User: The target is peroxiredoxin: MKPLYTAHALASGEGRDGTARTNDGKLDVTLSSPQELGGTGEGTNPEQLFAAGYAACFHSALRLVGRKERADLTDSAVAAKVHLGHLDTAGFGLAAELEIALPALDLATAEALVAKAHQICPYSNATRGNITVDIKILEYAA

The starting nanobody is: DVQLVESGGGLVQPGGSLRLSCAASESIVTIFFLAWYRQGPGEQRELVAVINLLGGTHYADSVKGRFTISRDNAKNMVYLLMSNLRPEDTAVYYCNRLSYGPWGQGTQVTVSS

The predicted pose of the binder on its target:
């Protein structure tokens, strides 16, 4: 793979109670374990960073394919849930759920667009065949 | 499961205003998309408005510019402010998570002289 862009980040300090920063300072966060895992919950965590990144990446992929298809993406949004859990092989793993809002599209059009976005999204390609990623297109009709 | 209970409906004259409330039984900060729907006499239930966790909104064309959806995550409340009401706005109004059933009892809004 030939890189088109390279982001740089450094994490330091007390691990999940430390810091993470990009070299340009555009991301600069304090980390803490969530309260569900016994931490303070005052900072962010790697799972939140993954969820925000995946949601943003998937939404960008939707907009790219939507432009090519001349689809109306007015009021579109992507929500991501990222689950942290134990692996059977010892260690930790992730699973993700994406909820896709495409209010200006009928369901069939939305399904086709989401499928294309899922094929080009870098986070989807990075996770395919490794973790569960469930995608739900939210239906606006009752 | 989160229970959502609608209130604030009533009888109002055309051109009037009304504010609907939706109270949640537990925190709504994990519910990314909340919505108001309505069902008029003899009609299918239809979407009125959606609000996401970040405050982004979507409105049905029939209510744009007259209705405002809002959410108060601290109070676990969703609101629908209805202005310049018309007889065709007469319906039972329902609050729900987007793309979920079952439905609550709703709150009746009647716009009549």
């Amino acid at each position: 793979m030939k890189p088109l862009y390279t982001a740089h980040a450094l994490a330091s300090g007390e691990g999940r109670d430390g810091t993470a920063r990009t070299n340009d300072g555009k991301l600069d966060v304090t980390l803490s374990s969530p309260q569900e895992l016994g931490g303070t919950g005052e900072g962010t965590n790697p799972e939140q960073l993954f969820a925000a990144g995946y949601a943003a990446c998937f939404h960008s992929a939707l907009r790219l394919v939507g432009r090519k298809e001349r689809a109306d993406l007015t009021d579109s949004a992507v929500a991501a849930k990222v689950h942290l859990g134990h692996l059977d092989t010892a260690g930790f793993g992730l699973a993700a759920e994406l909820e896709i809002a495409l209010p200006a599209l009928d369901l069939a059009t939305a399904e086709a667009l989401v499928a294309k976005a899922h094929q080009i999204c870098p986070y989807s390609n990075a996770t395919r065949g490794n973790i569960t990623v469930d995608i739900k297109i939210l239906e606006y009709a009752a | 499961d989160v229970q959502l209970v609608e209130s604030g409906g009533g009888l109002v004259q055309p051109g009037g205003s009304l504010r609907l409330s939706c109270a949640a039984s537990e925190s709504i900060v994990t519910i990314f998309f909340l919505a108001w729907y309505r069902q008029g006499p003899g009609e299918q239930r239809e979407l009125v408005a959606v609000i996401n966790l970040l405050g982004g909104t979507h409105y049905a064309d029939s209510v744009k510019g007259r209705f405002t959806i809002s959410r108060d995550n601290a109070k676990n409340m969703v609101y629908l402010l209805m202005s310049n009401l018309r007889p065709e706005d007469t319906a039972v109004y329902y609050c729900n998570r987007l793309s979920y059933g079952p439905w609550g009892q709703g709150t009746q809004v009647t716009v009549s002289s």

Expert: All structures and binding effects here are predicted from computer models, not measured.

User: Numbering each chain sequentially, is the nanobody variant Phe32→Arg/Thr57→Ala a tighter or a looser binder than the start?

Expert: Far looser, by prediction. In the starting binder, Phe32 in CDR1 rests against Ala79 on a target strand, while Thr57 in CDR2 only grazes target Asp75. The variant has no reliable bound position. A charged arginine may be a poor partner for a small nonpolar alanine, but either edit could be responsible. The starting design remains the current lead.

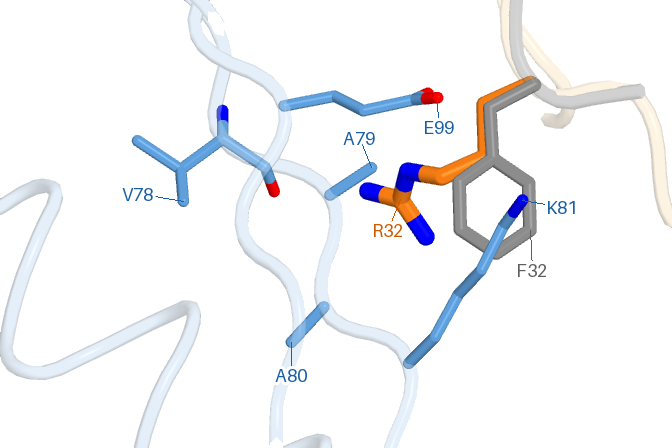
Phe32→Arg is overlaid on the earlier pose near target Ala79, Lys81 and Glu99, with the old side chain gray, the new one orange and target residues blue. The close-ups each come from a single predicted structure, whose polar contacts are dashed; the text goes by what most predictions agree on, which may be fewer bonds.

User: Claim: the Tyr100→Thr variant binds better than the current lead. Agree or disagree?

Expert: Disagree; it is predicted to bind worse. The binder's Tyr100, in CDR3, makes only glancing contact with target Glu99 and Lys136, yet with threonine the placement of the nanobody becomes uncertain. Threonine keeps a hydroxyl but probably lacks the reach to meet those two strand residues. Tyrosine stays.

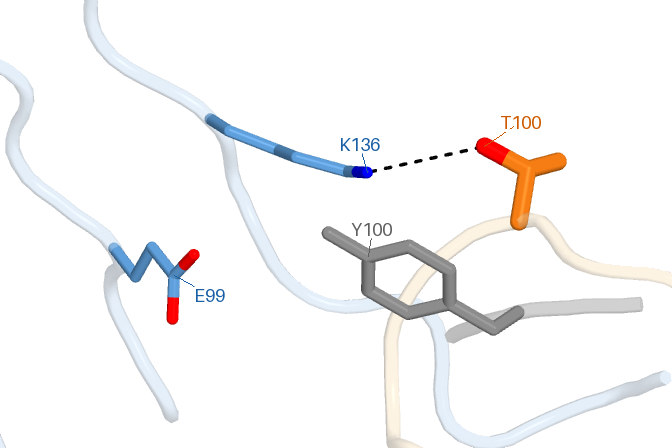
Tyr100→Thr is shown beside target Glu99 and Lys136.

User: Is Tyr100→Ile an improvement over the current lead?

Expert: No, it is a large predicted step backward. The light contacts with target Glu99 and Lys136 give way to a complex with no dependable arrangement. Isoleucine offers these charged neighbours neither a ring nor a polar group, which may be why it fares worse than threonine. Hydrophobic bulk alone does not seem to replace tyrosine, and the edit is dropped.

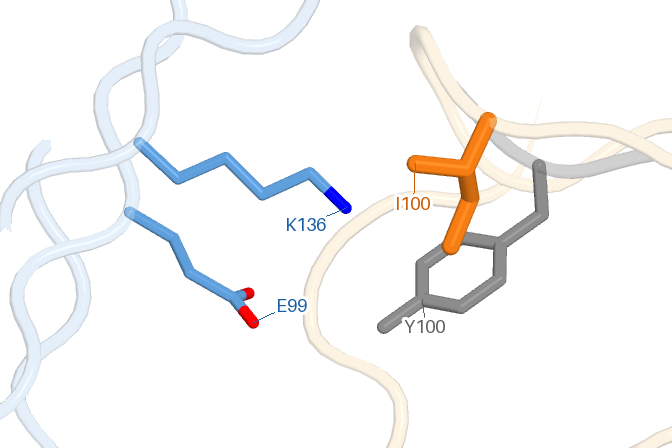
Tyr100→Ile is shown with target Glu99 and Lys136.

User: Would Leu98→Tyr/Ser99→Val disrupt binding?

Expert: Yes, modelled binding is severely disrupted. In the binder's CDR3, Leu98 lies against target Leu138 and Tyr140, and Ser99 touches target Leu138 and hydrogen-bonds to the backbone of target Glu139. The variant cannot be placed with confidence. A larger ring and a branched valine might crowd this close approach to the target's C-terminal tail, though their effects cannot be separated. Neither is kept.

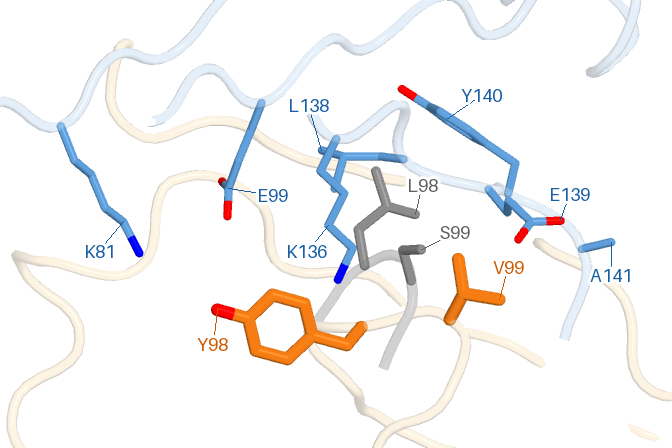
Leu98→Tyr/Ser99→Val is overlaid on the earlier pose near target Leu138, Glu139 and Tyr140.

User: Does Phe33→Ile/Leu98→Lys weaken the interaction?

Expert: Yes, it is expected to weaken it greatly. The binder's Phe33, in CDR1, covers a nonpolar patch of target Ala77, Ala79, Ala101 and Leu138, and its Leu98 meets target Leu138 and Tyr140. No clear binding mode emerges after the edits. Isoleucine probably covers the patch less fully than a broad ring, and lysine would bring a charge into hydrophobic surroundings. The current lead is unchanged.

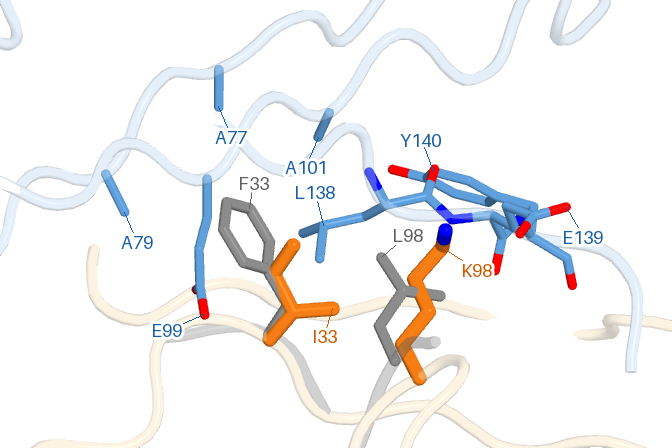
Phe33→Ile/Leu98→Lys is laid onto the earlier pose beside target Ala77, Ala79, Ala101, Leu138 and Tyr140.

User: Quick question: does Phe32→Pro make the nanobody bind better?

Expert: Yes, predicted binding goes up. Proline sits against target Ala79 just as phenylalanine does, so the contacts do not explain the gain. One possibility is that its constrained backbone steadies CDR1 and helps position the binder's neighbouring Phe33. This variant becomes the current lead.

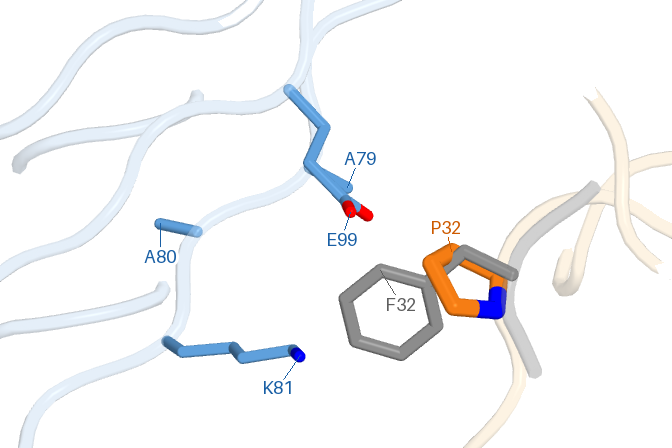
Phe32→Pro is shown near target Ala79, Ala80, Lys81 and Glu99.

User: Relative to that lead, is Leu98→Phe/Ser99→Asp tighter or looser?

Expert: Much looser in the prediction. In the current lead, both binder residues touch target Leu138, and Leu98 also reaches target Tyr140. The variant's contacts are too uncertain to describe. Phenylalanine may be too bulky here, and aspartate would put a negative charge near target Leu138 and Glu139. Both edits are discarded.

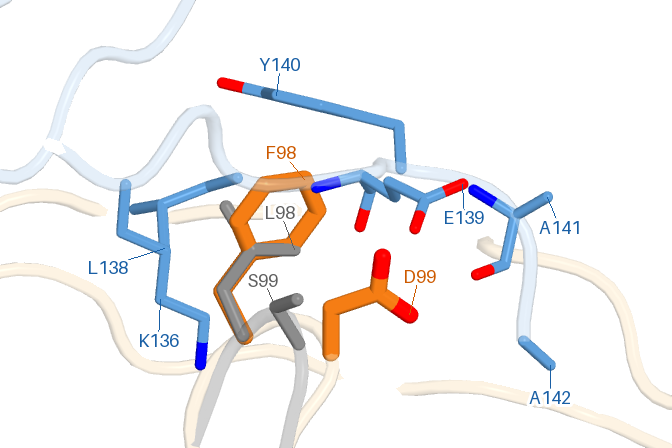
Leu98→Phe/Ser99→Asp is overlaid on the earlier pose near target Lys136, Leu138, Glu139 and Tyr140.

User: Claim: Phe33→Gly/Ser99→Phe beats the current lead. Agree or disagree?

Expert: Disagree; computed binding is far worse. Glycine removes the side chain covering target Ala77, Ala79, Ala101 and Leu138, while phenylalanine replaces a small serine beside that same leucine. No convincing complex results. A ring added in CDR3 apparently cannot make up for one lost from CDR1, and it may do harm of its own. Neither edit carries forward.

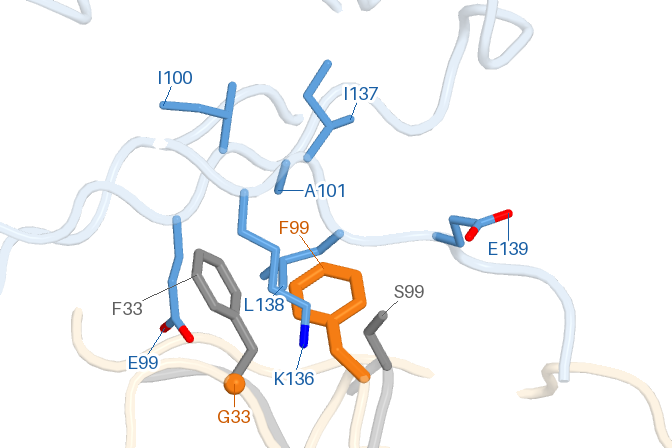
Phe33→Gly/Ser99→Phe is laid onto the earlier pose near target Ala101, Lys136, Leu138 and Glu139.

User: Is Phe33→Ser/Ser99→Asn an improvement?

Expert: No, it is predicted to be a major step backward. The binder again loses its ring over the target's alanine patch, and its serine beside target Leu138 becomes a larger amide. The bound orientation is left unresolved. A small polar serine is probably poor cover for a nonpolar surface, although the asparagine may share the blame. The current lead stands.

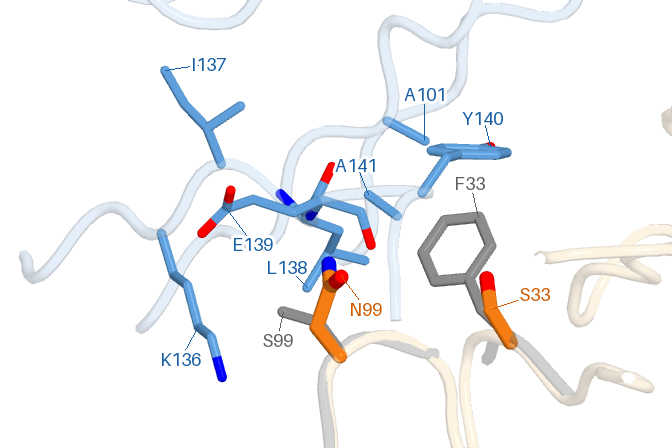
Phe33→Ser/Ser99→Asn is overlaid on the earlier pose beside target Ala101, Leu138, Glu139 and Tyr140.

User: Would His58→Arg/Leu98→Pro disrupt binding?

Expert: No, it enhances predicted binding. The binder's His58, in CDR2, hydrogen-bonds to target Asp75 and leans on target Pro103 and Tyr140. Arginine keeps that packing and forms a salt bridge with the aspartate, a natural role for a long side chain with a positive tip. In CDR3, Pro98 retains leucine's contact with target Tyr140 but loses the one with target Leu138.

Hydrogen bonds also appear from binder Tyr100 to target Glu99 and, as in the starting design, from binder Tyr37 to the backbone of target Tyr140. The charge pairing and a reshaped CDR3 could both contribute, so neither edit gets sole credit. Both join Pro32 in the current lead.

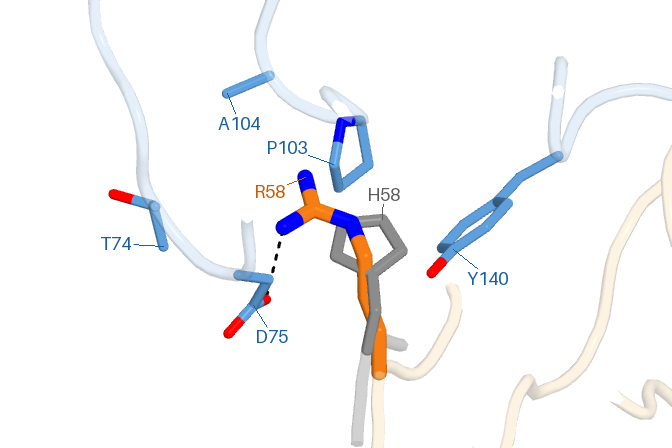
His58→Arg is shown with target Asp75, Pro103 and Tyr140.

User: Does Val29→Leu/Thr57→Leu weaken the interaction?

Expert: No, the modelled interaction tightens. Binder position 29, in CDR1, has no consistent target contact before or after, and binder position 57 only brushes target Asp75 with either side chain. Direct contacts therefore do not account for the gain. Elsewhere, binder Arg97 no longer sits close to target Lys81, which may ease repulsion between two positive charges. Both leucines are carried into the current lead.

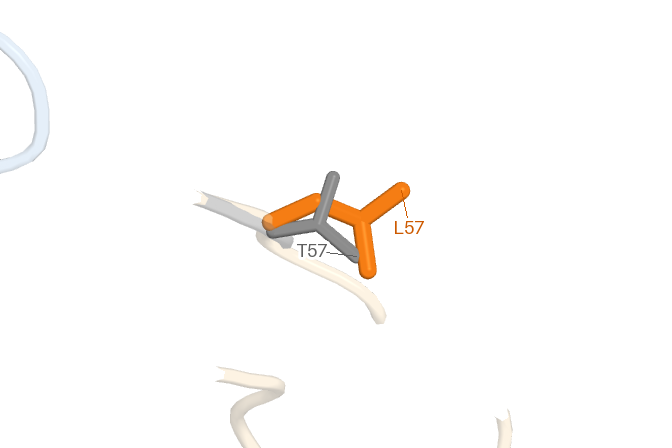
Thr57→Leu is shown with no target residue close enough to be drawn.

User: Does Arg58→Tyr/Ser99→Val make it bind better?

Expert: No, it is expected to bind far worse. Tyrosine cannot reproduce the salt bridge from binder Arg58 to target Asp75. Valine replaces a serine that, in this lead, touches target Leu138 and hydrogen-bonds to the backbone of target Glu139. Either change could explain why the variant finds no dependable fit, and both are rejected.

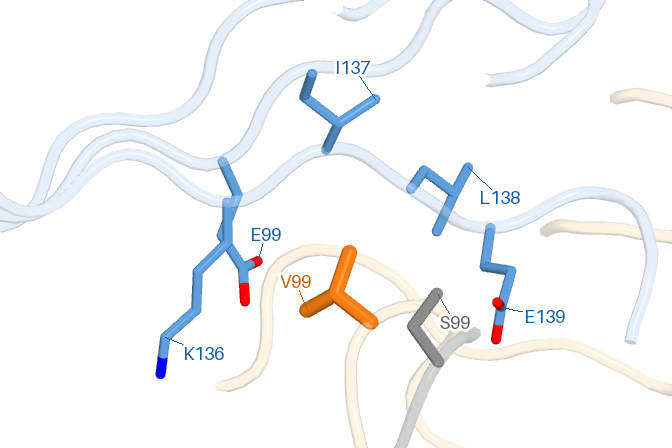
Ser99→Val is shown near target Lys136, Ile137, Leu138 and Glu139.

User: Is Pro32→Leu/Pro98→Gly tighter or looser than the current lead?

Expert: Far looser, as modelled. Binder Pro32 contacts target Ala79 and binder Pro98 contacts target Tyr140, whereas their replacements cannot be reliably located on the target. Added loop flexibility, especially from glycine, is a plausible cause. Still, the starting design forms a modelled interface with neither proline, so the particular replacements probably matter too. Both prolines stay.

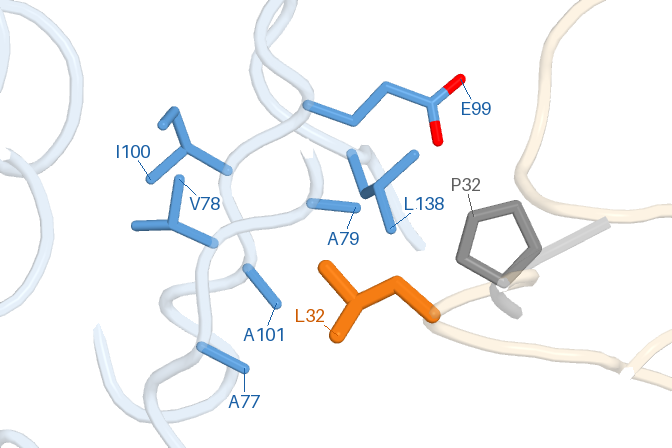
Pro32→Leu is shown near target Ala77, Ala79, Ala101 and Leu138.

User: Claim: Ser99→Leu/Tyr100→Asp gives a better binder. Agree or disagree?

Expert: Disagree; predicted binding falls sharply. In the current lead, Tyr100 hydrogen-bonds to target Glu99 and rests along target Lys136, while the binder's Ser99 engages target Leu138 and the Glu139 backbone. The variant has no well-defined bound state. Aspartate is shorter than tyrosine and could be repelled by target Glu99, and leucine trades serine's hydroxyl for bulk. The edits are not kept.

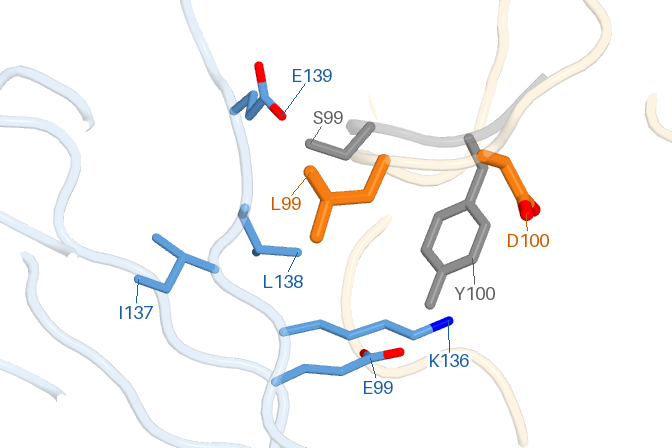
Ser99→Leu/Tyr100→Asp is shown with target Glu99, Lys136, Leu138 and Glu139.

User: Is Val50→Leu/Ser99→Gly an improvement over the current lead?

Expert: No, it is a large computed setback. The binder's Val50, in CDR2, sits against target Tyr140, and its Ser99 meets target Leu138 and Glu139. How the variant would dock is unclear. Leucine might crowd the target's tyrosine, while glycine removes the serine side chain and may loosen CDR3. The current lead is retained.

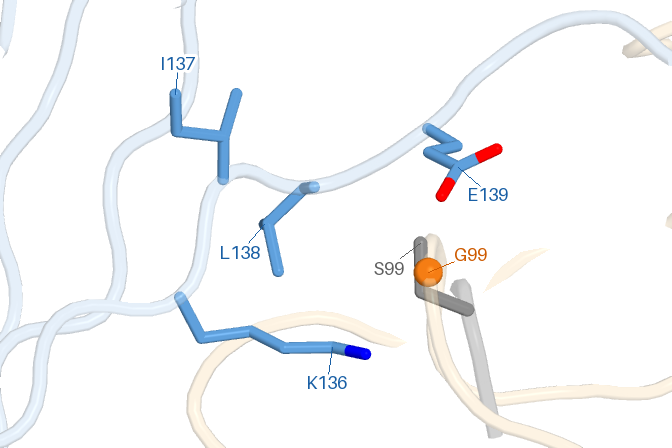
Ser99→Gly is shown beside target Lys136, Ile137, Leu138 and Glu139.

User: Which design is best overall?

Expert: The one carrying Val29→Leu/Phe32→Pro/Thr57→Leu/His58→Arg/Leu98→Pro. It is predicted to bind far better than the start, and its interface is modelled with confidence.

Its sequence is: DVQLVESGGGLVQPGGSLRLSCAASESILTIPFLAWYRQGPGEQRELVAVINLLGGLRYADSVKGRFTISRDNAKNMVYLLMSNLRPEDTAVYYCNRPSYGPWGQGTQVTVSS

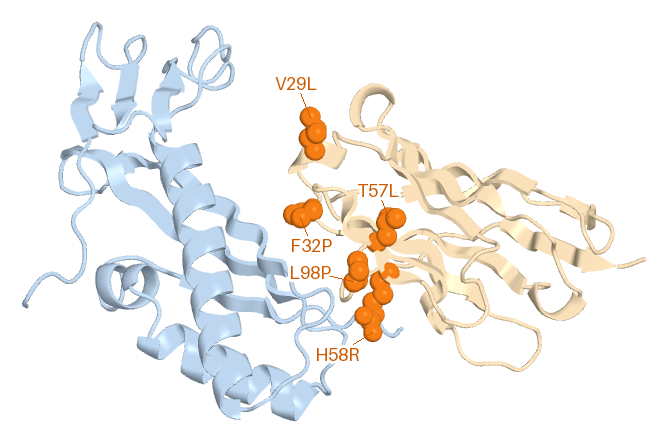
The whole final complex is shown with the target pale blue, the binder pale orange and the side chains that differ from the start as orange spheres.

User: What does this target want from a binder?

Expert: The predictions favor covering its alanine-rich strands while holding its C-terminal tail. On the strands, that means a broad aromatic ring at binder position 33, over target Ala77, Ala79 and Ala101 and extending to Leu138 and Tyr140. Next door, a compact proline at binder position 32 is the only gain traced to a single edit. Along the tail, binder Leu47, Val50 and Pro98 give target Tyr140 nonpolar neighbours, and binder Tyr37 hydrogen-bonds to its backbone. The framework's Tyr37 and Arg45 also meet target Ala142.

Around this core, the favored design has matched polar partners: a positive Arg58 for target Asp75, a small Ser99 for the backbone of target Glu139, and Tyr100, whose ring and hydroxyl reach target Lys136 and Glu99. Leucines at binder positions 29 and 57 are favored as a pair, for unclear reasons.

The clearest thing to avoid is replacing binder Tyr100 with threonine or isoleucine, since each alone lowers predicted binding. The predictions also go strongly against every variant that replaces binder Phe33 or Ser99, or puts an aromatic residue, lysine or glycine at binder position 98. Those edits all come in pairs, so the case against any one of them is less certain.